# Recognizing TagF: a nanobody at a surface of helices, loops and strands

The site considered here, on the type VI secretion system-associated protein TagF from Paracoccaceae, mixes exposed leucine and methionine side chains with many acidic ones. A binder must cover the nonpolar groups without leaving their polar neighbours stripped of water and short of partners.

Target sequence: MAGGFGAFGKMPAVGDFFRIAPPPGFVEAWDPWLQQALLTGQQAFGGGWDAVYMSAPIWRFTLAAGVAGPTSVIGVLMPSVDRVGRRFPLTLACGMAPGPIGPVHFANDALFEALEDLALAALDDGMTRDKLAEGLAPLPAPVRPGALTRLARAGQTVIGIGASPLQAGLAAAHIGAIAGGQSLWSAELNGRSRLMLCSGLPGMAEIPAVFDVAAAAWNEEVGA

Starting nanobody sequence: QWQLVESGGGLVQAGGSLRLSCTASGFTGRIYIMGWYRQTAGNEREWVAFIFGESATAYADSVKGRFTISRDNAKNTVYLQMNSLKPEDTAVYYCAAYYLKRGRLNEYWGQGTPVTVSS

The two are predicted to dock like this:
């Protein structure tokens, strides 16, 4: 069934900001956060900012309900520009019923790949707002897997069973147990995998890491 | 297999022009950014210009107004037209491409083409 995916941000074919059916309340939280993220990135990277922004990875994200509007949200965030080159990211996203975000994030690789492909297609000169909407319409609803049927712990033994890839299910269960986290982010650039679990949206300290897979935050040791 | 092959480098007098080209071949996925970096001896690579999709462009402040990046859709080739060259533009110029295949985004580099701008 159709997933109800929308878009927010900029793309080269459009002269200014645009929206396509974004999740309810999403843009009201997302837009100010992105504006601050861009400002923070510009301050952190100084004269190097343009190169960092333009080469930043495409992020896959899954947000708990309440983080950016009343629904859970799944989508991708990509560096973009408008027709005159003004920087602002493109977001493709869909709302979901509240629930654990870890299982959803790790069970939707095919959906994320389709979103990444469509976001990249938005950079083409022939892409229009209407064509982007046409590309979004057939995207399926996110798979909402049953969790691993149970991560059972008997002493030191952990047993996982389920229909999803077991490694993803185990990681998702562990993440949920640790953070109670509000947003989950993943990216891969040049064989470097990055994962963030944030309370709410990424804060100011995390923003350099959002734009640069080599940022100092990725190399810092925190609490042994 | 994939390749990025640069050409067009050389020696030129200050105030002169050069046109670099970079041809991408063997990529089976979408290349969404192509562009140029440059590197002088003892320094890190410096971003010069990117082209997004087919025609959206961005430039480093140090080259705005003097350099123009463009793309030939038929040849899968990106060009850097470098005008009003200065001695500080002397560097090895590298072609770069961002390439997405099966959810993995990779940055690829050419071998570099040296440019020398004499006083």
């Amino acid at each position: 069934m159709a997933g109800g995916f929308g878009a927010f941000g900029k793309m080269p074919a459009v002269g200014d900001f645009f929206r396509i059916a974004p999740p309810p309340g999403f843009v009201e939280a997302w837009d100010p956060w992105l504006q601050q993220a861009l400002l923070t990135g510009q301050q952190a990277f100084g004269g190097g900012w343009d190169a960092v922004y333009m080469s930043a990875p495409i992020w896959r994200f899954t947000l708990a309900a309440g983080v950016a509007g009343p629904t859970s949200v799944i989508g991708v965030l990509m560096p973009s520009v408008d027709r005159v080159g003004r920087r602002f990211p493109l977001t493709l996203a869909c709302g979901m019923a509240p629930g654990p975000i870890g299982p959803v994030h790790f069970a939707n690789d095919a959906l994320f790949e389709a979103l990444e492909d469509l976001a990249l297609a938005a950079l083409d000169d022939g892409m229009t707002r209407d064509k982007l909407a046409e590309g979004l319409a057939p995207l399926p609803a996110p798979v909402r897997p049953g969790a691993l049927t149970r991560l059972a712990r008997a002493g030191q033994t952990v047993i996982g069973i389920g229909a999803s890839p077991l490694q993803a299910g185990l990681a998702a269960a562990h993440i949920g147990a640790i953070a109670g986290g509000q947003s989950l982010w993943s990216a891969e650039l040049n064989g470097r995998s990055r994962l963030m679990l944030c309370s709410g949206l990424p804060g100011m300290a995390e923003i350099p890491a959002v734009f640069d897979v080599a940022a100092a935050a990725w190399n810092e040791e925190v609490g042994a | 297999q994939w390749q990025l092959v640069e050409s067009g480098g050389g020696l030129v007098q200050a105030g002169g022009s050069l046109r670099l080209s970079c041809t991408a071949s063997g990529f089976t996925g979408r290349i969404y950014i192509m562009g140029w970096y440059r590197q002088t001896a003892g320094n890190e690579r410096e971003w010069v210009a990117f082209i997004f999709g087919e025609s959206a462009t961005a430039y480093a402040d140090s080259v705005k107004g003097r350099f123009t990046i463009s793309r030939d859709n038929a040849k899968n080739t990106v060009y850097l037209q470098m005008n009003s060259l200065k001695p500080e533009d002397t560097a090895v110029y590298y072609c770069a491409a961002y390439y997405l295949k099966r959810g993995r985004l990779n940055e690829y580099w050419g071998q570099g083409t040296p440019v020398t701008v004499s006083s």

Residues are numbered sequentially along each chain, not by an antibody scheme. All structures and changes in binding described here come from computation, with no laboratory measurement. Each round makes a script-chosen replacement in the nanobody and compares the result with the best design so far.

## CDR3 and CDR1 at the acidic patches

Round 1 makes Leu100Ser in CDR3, which is expected to leave affinity about the same. The leucine rests against target Glu116 and Leu120, whereas serine only grazes Leu120. Losing this packing appears to cost little, and the starting design stays in place.

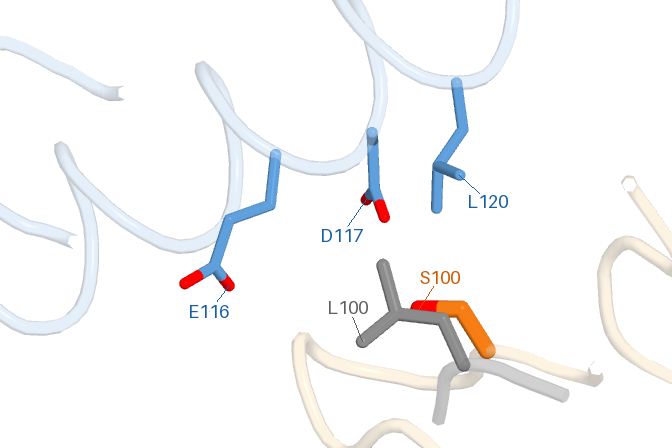
Leu100Ser beside target Glu116, Asp117 and Leu120, with the old side chain gray, the new one orange and target residues blue. Throughout, dashed lines are the polar contacts of just the one model drawn; the text goes by what most predictions agree on, which may be fewer bonds.

In round 2, Arg104Leu in CDR3 is expected to reduce affinity. Arginine lies against target Glu188 and forms a salt bridge that leucine cannot make. The lost charge pair is a plausible cause, but the variant cannot be placed reliably on the target, so its contacts are unknown. Arginine is retained.

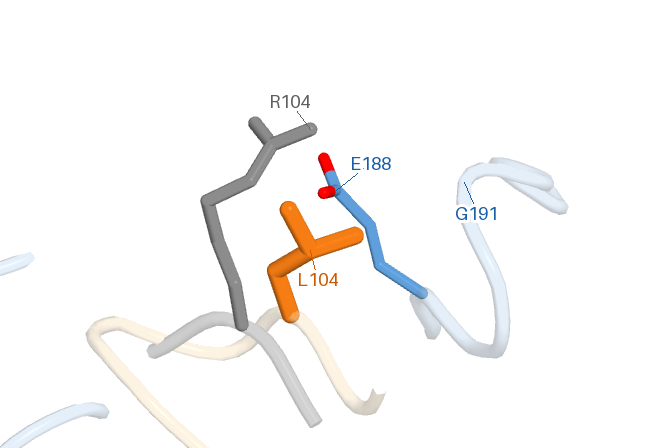
Arg104Leu with target Glu188 and Gly191.

Round 3 brings Arg30Tyr to CDR1, with no appreciable change in predicted affinity. Arginine contacts target Leu120 and Ala121 and pairs with Asp124, while tyrosine leans on target Leu123. Elsewhere, binder Ile33 gains contact with target Ser55, and binder Trp47 loses target Asp50. These gains and losses may offset each other, and the replacement is not kept.

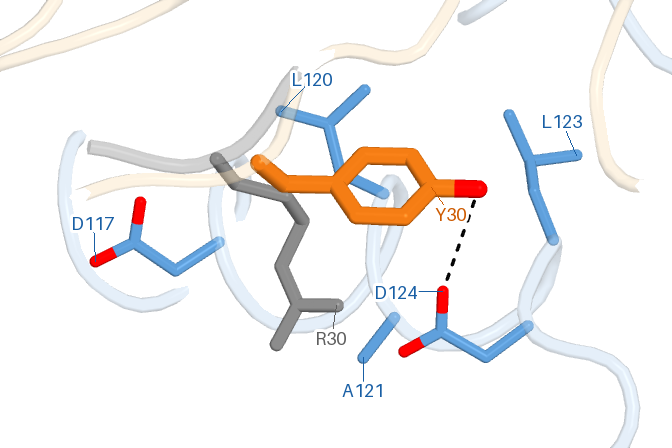
Arg30Tyr among target Leu120, Ala121, Leu123 and Asp124.

Asn106Leu, in CDR3, is expected to reduce affinity in round 4 and is set aside. Asparagine only skirts target Leu189, Asn190 and Gly191, and the leucine variant yields no dependable model of the complex. Such faint contacts do not explain the loss.

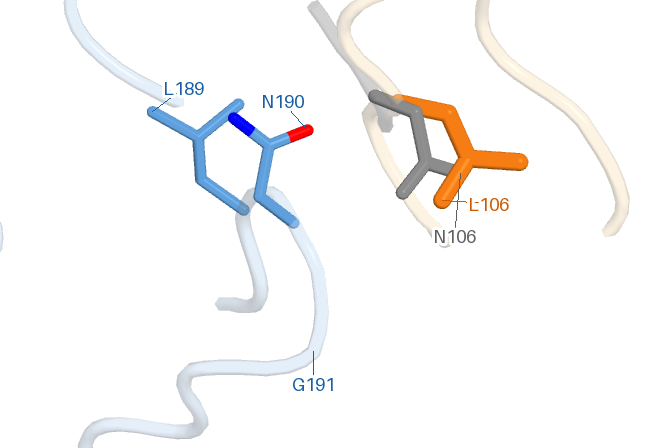
Asn106Leu near target Leu189, Asn190 and Gly191.

## CDR2 and CDR1 around target Leu123

Round 5 introduces Gly53Trp in CDR2, which is expected to reduce affinity greatly. Glycine sits just within reach of target Leu123 and Asp124, and with tryptophan the modelled placement of the binder becomes uncertain. There may be no room for an indole ring, or the loop may need a backbone shape that glycine readily adopts. Glycine stays.

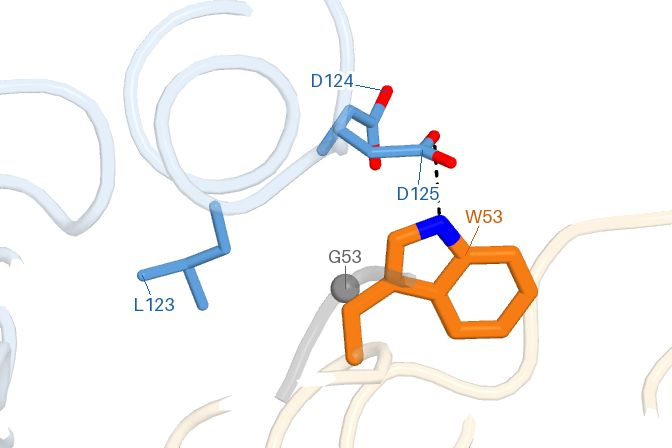
Gly53Trp beside target Leu123, Asp124 and Asp125.

With Tyr32Phe in CDR1, round 6 leaves expected affinity essentially unchanged. Both rings lie against target Leu120 and Leu123, suggesting that the hydroxyl adds little to this nonpolar contact. The starting sequence remains the best design so far.

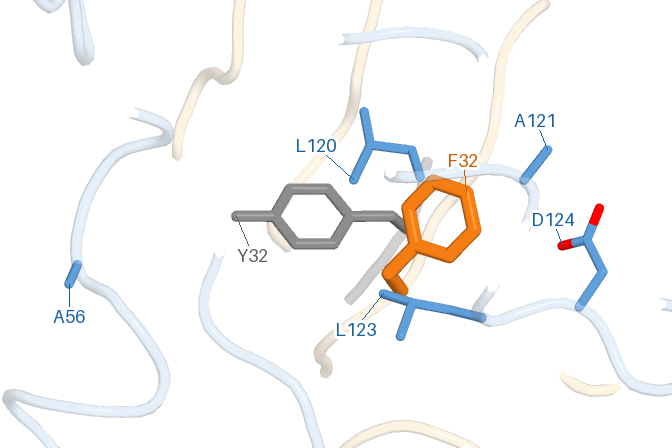
Tyr32Phe with target Leu120, Leu123 and neighbouring residues.

## The target strand and the segment from Met54 to Ile58

Round 7 makes Leu105Gln in CDR3, which is expected to enhance affinity greatly. Leucine touches target Leu189 and shares a backbone hydrogen bond with Asn190. Glutamine preserves both, extends the packing to target Pro57 and Ile58, and hydrogen-bonds to the backbone of Ile58 and Glu188. Its own backbone also pairs with that of Glu188, while binder Tyr32 loses contact with target Leu123.

Glutamine carries an amide at the end of a short hydrocarbon stem. The gain probably arises because the stem can still pack while the amide satisfies target backbone groups that a leucine side chain cannot. This variant becomes the best design so far.

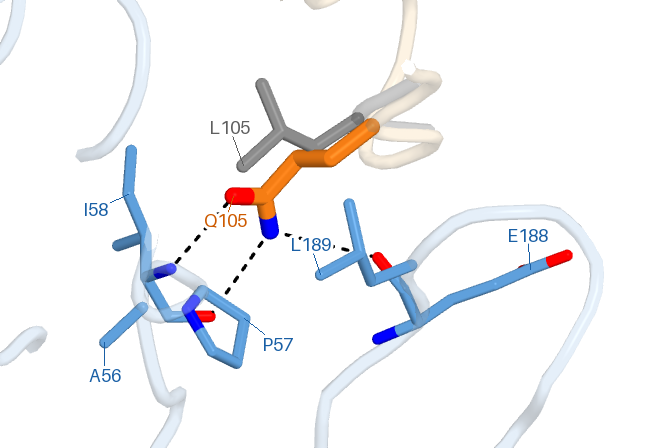
Leu105Gln among target Pro57, Ile58, Glu188 and Leu189.

In round 8, Ile33Leu in CDR1 is expected to enhance affinity. Both isomers contact target Met54 and Ser55, and binder Glu107 loses a hydrogen bond to target Asn190, so the contacts offer no clear reason. Moving the branch one carbon outward may give a more comfortable fit. Leu33 is carried forward with Gln105.

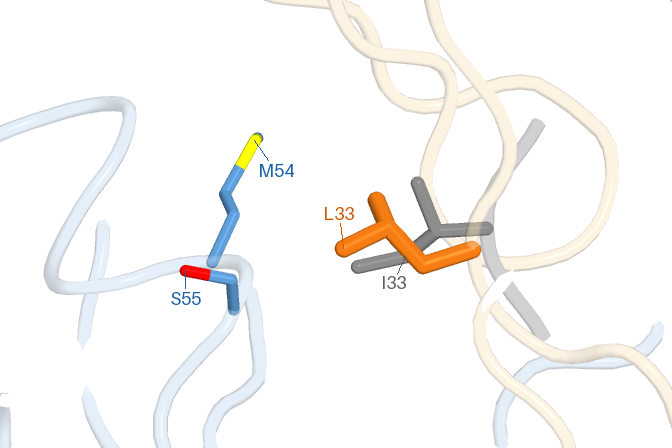
Ile33Leu against target Met54 and Ser55.

## CDR3 along the target helices

Round 9 tests Leu100Val, and predicted affinity holds level. The shorter valine keeps target Leu120 but gives up Glu116. As with serine, a smaller side chain seems to matter little here, and leucine remains.

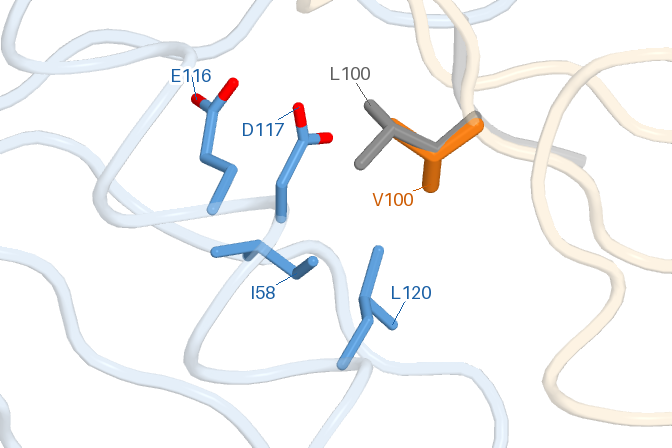
Leu100Val near target Glu116, Asp117 and Leu120.

Arg102Glu reverses a charge in round 10 and is expected to have little effect on affinity. Either side chain merely brushes target Glu113. Charges that remain in water are well screened, which may explain why an acid is tolerated near another acid. The replacement is not adopted.

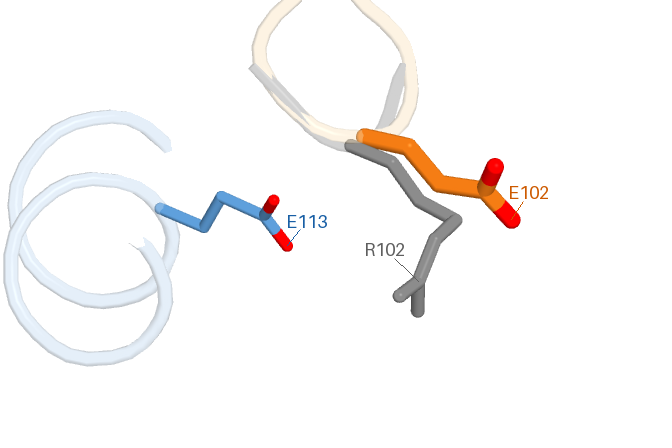
Arg102Glu with target Glu113.

In round 11, Tyr98Arg is expected neither to enhance nor to reduce affinity noticeably. Tyrosine rests on target Ser55. Arginine keeps that contact, adds a hydrogen bond to the Ser55 backbone and reaches target Leu189. The cost of ordering and partly dehydrating a flexible, charged side chain may cancel these additions, and tyrosine stays.

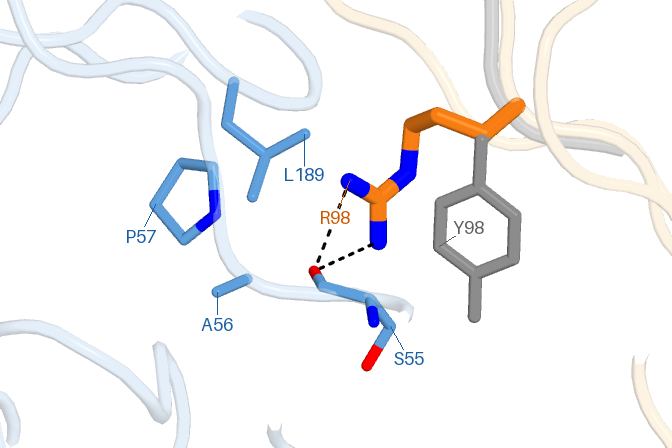
Tyr98Arg beside target Ser55, Pro57 and Leu189.

## CDR2 and CDR1 from target Asp125 to Met54

Round 12 places Glu54Leu in CDR2, leaving expected affinity much as it was. Glutamate lies against target Asp125, close to the negative charges of both Asp124 and Asp125. Leucine keeps the Asp125 contact without the charge. Either the repulsion is mild or a nonpolar group suits this acidic loop no better, and glutamate is retained.

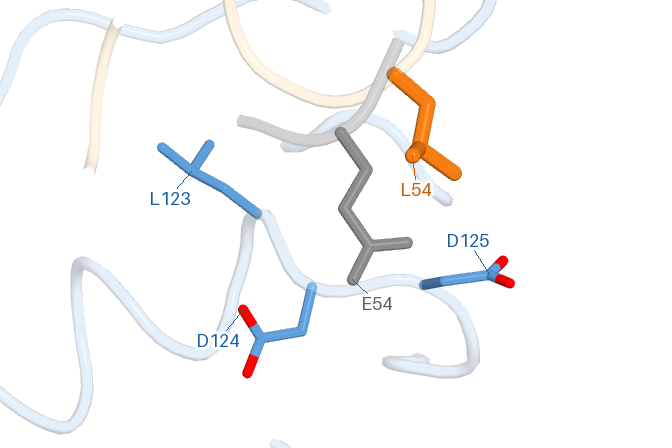
Glu54Leu near target Asp124 and Asp125.

Leu33Tyr, the CDR1 replacement of round 13, is expected to reduce affinity sharply. Leucine sits against target Met54 and Ser55, whereas tyrosine makes only glancing contact with Met54. Since both aliphatic isomers fare better, the space probably cannot accommodate a long, rigid ring with a polar tip. Leucine stays.

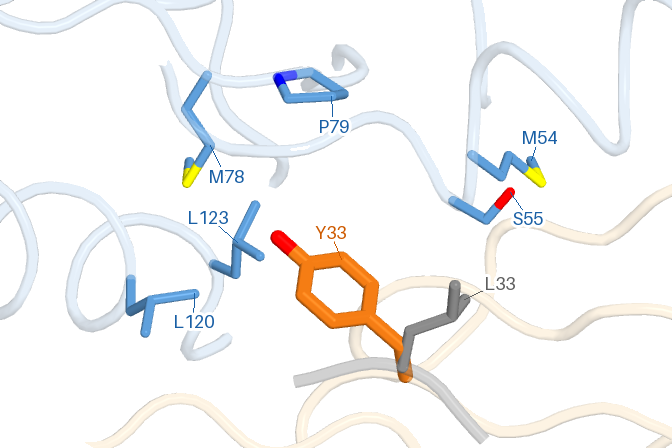
Leu33Tyr among target Met54, Ser55, Pro79 and Leu123.

Round 14 makes Phe52Leu in CDR2, which is expected to enhance affinity. In the best design so far, phenylalanine contacts target Met54, Pro79, Ser80 and Leu123, and leucine retains only Leu123. The smaller footprint does not itself explain a gain, although the ring may have been crowded. Leu52 is carried forward alongside Leu33 and Gln105.

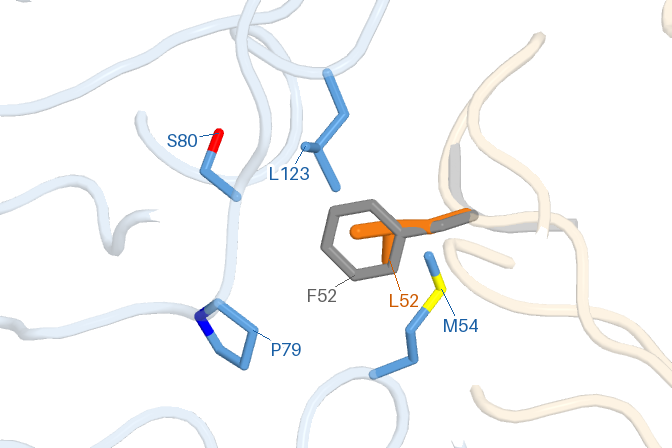
Phe52Leu with target Met54, Pro79, Ser80 and Leu123.

## Around target Asn190 and Leu120

In round 15, Gln105Leu restores the starting CDR3 residue and is expected to reduce affinity. Leucine maintains backbone pairing with target Glu188 and Asn190 and contact with Leu189, but loses both the packing and the hydrogen bond at target Ile58. Binder Arg104 gains contact and a salt bridge with target Glu188, while binder Trp47 parts from target Asp50. The result supports a role for the glutamine side chain beyond backbone pairing, and Gln105 is kept.

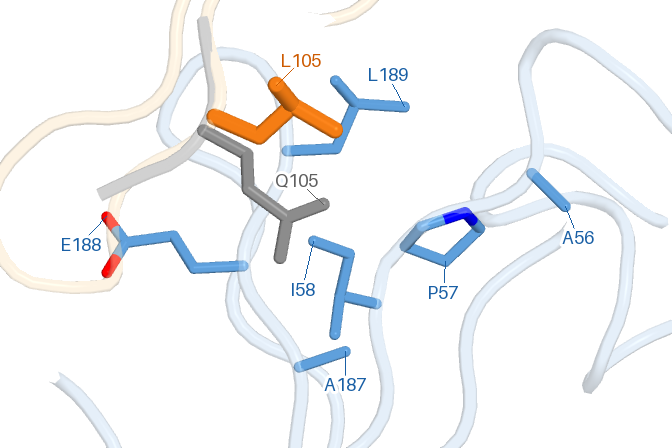
Gln105Leu beside target Pro57, Ile58, Glu188 and Leu189.

Round 16 repeats Tyr32Phe in the altered CDR1, with predicted affinity again about equal. Either ring now rests on target Leu120 alone. The hydroxyl appears dispensable in both settings, but its removal brings no advantage and tyrosine remains.

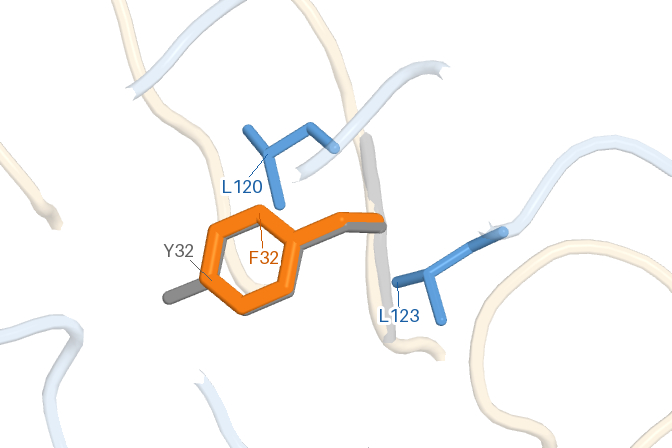
Tyr32Phe near target Leu120 and Leu123.

Asn106Thr in CDR3 is expected to preserve affinity in round 17 and is not adopted. Asparagine lightly touches target Asn190 and Gly191, threonine grazes only Asn190, and binder Gln105 picks up contact with target Pro57. Because threonine is tolerated where leucine was not, this position may prefer a small polar residue, though the two were tested in different backgrounds.

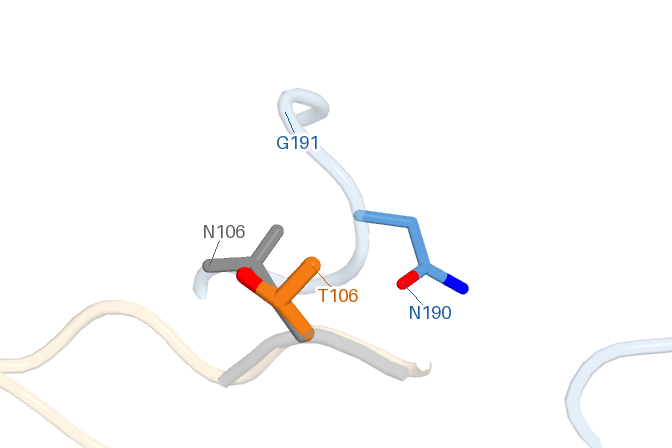
Asn106Thr with target Asn190 and Gly191.

## The interface as a whole

The best design overall is Ile33Leu/Phe52Leu/Leu105Gln, a combination expected to enhance affinity greatly over the start. Its interface is modelled with confidence.

Final sequence: QWQLVESGGGLVQAGGSLRLSCTASGFTGRIYLMGWYRQTAGNEREWVAFILGESATAYADSVKGRFTISRDNAKNTVYLQMNSLKPEDTAVYYCAAYYLKRGRQNEYWGQGTPVTVSS

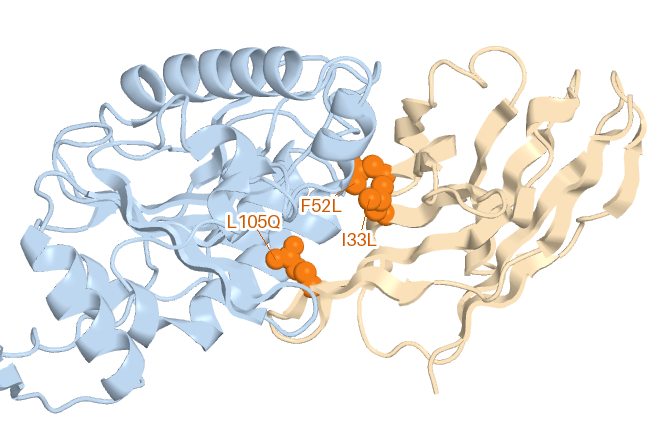
The whole final complex, with the target pale blue, the binder pale orange and side chains that differ from the start as orange spheres.

The predictions most clearly favor glutamine at binder position 105, where it packs against target Ile58 and Leu189 and hydrogen-bonds to the Ile58 backbone, while its main chain pairs with target Glu188 and Asn190. They also favor medium-sized aliphatic side chains on the nonpolar surface: leucine at binder position 33 against target Met54 and Ser55, and leucine at 52 against target Leu123. Binder Trp47 and Phe50 cover the target helix from Asp50 to Ser55, but their contribution is untested.

Binder positions 30, 32, 54, 98, 100 and 102 tolerate the replacements tried, and neither an added hydrogen bond nor the removal of a like charge guarantees a predicted gain. The choices to avoid are bulky rings at 33 and 53, and leucine at 104, 105 or 106. The predictions instead favor keeping Gly53, with a polar CDR3 stretch of Arg104, Gln105 and asparagine or threonine at 106 alongside the target strand.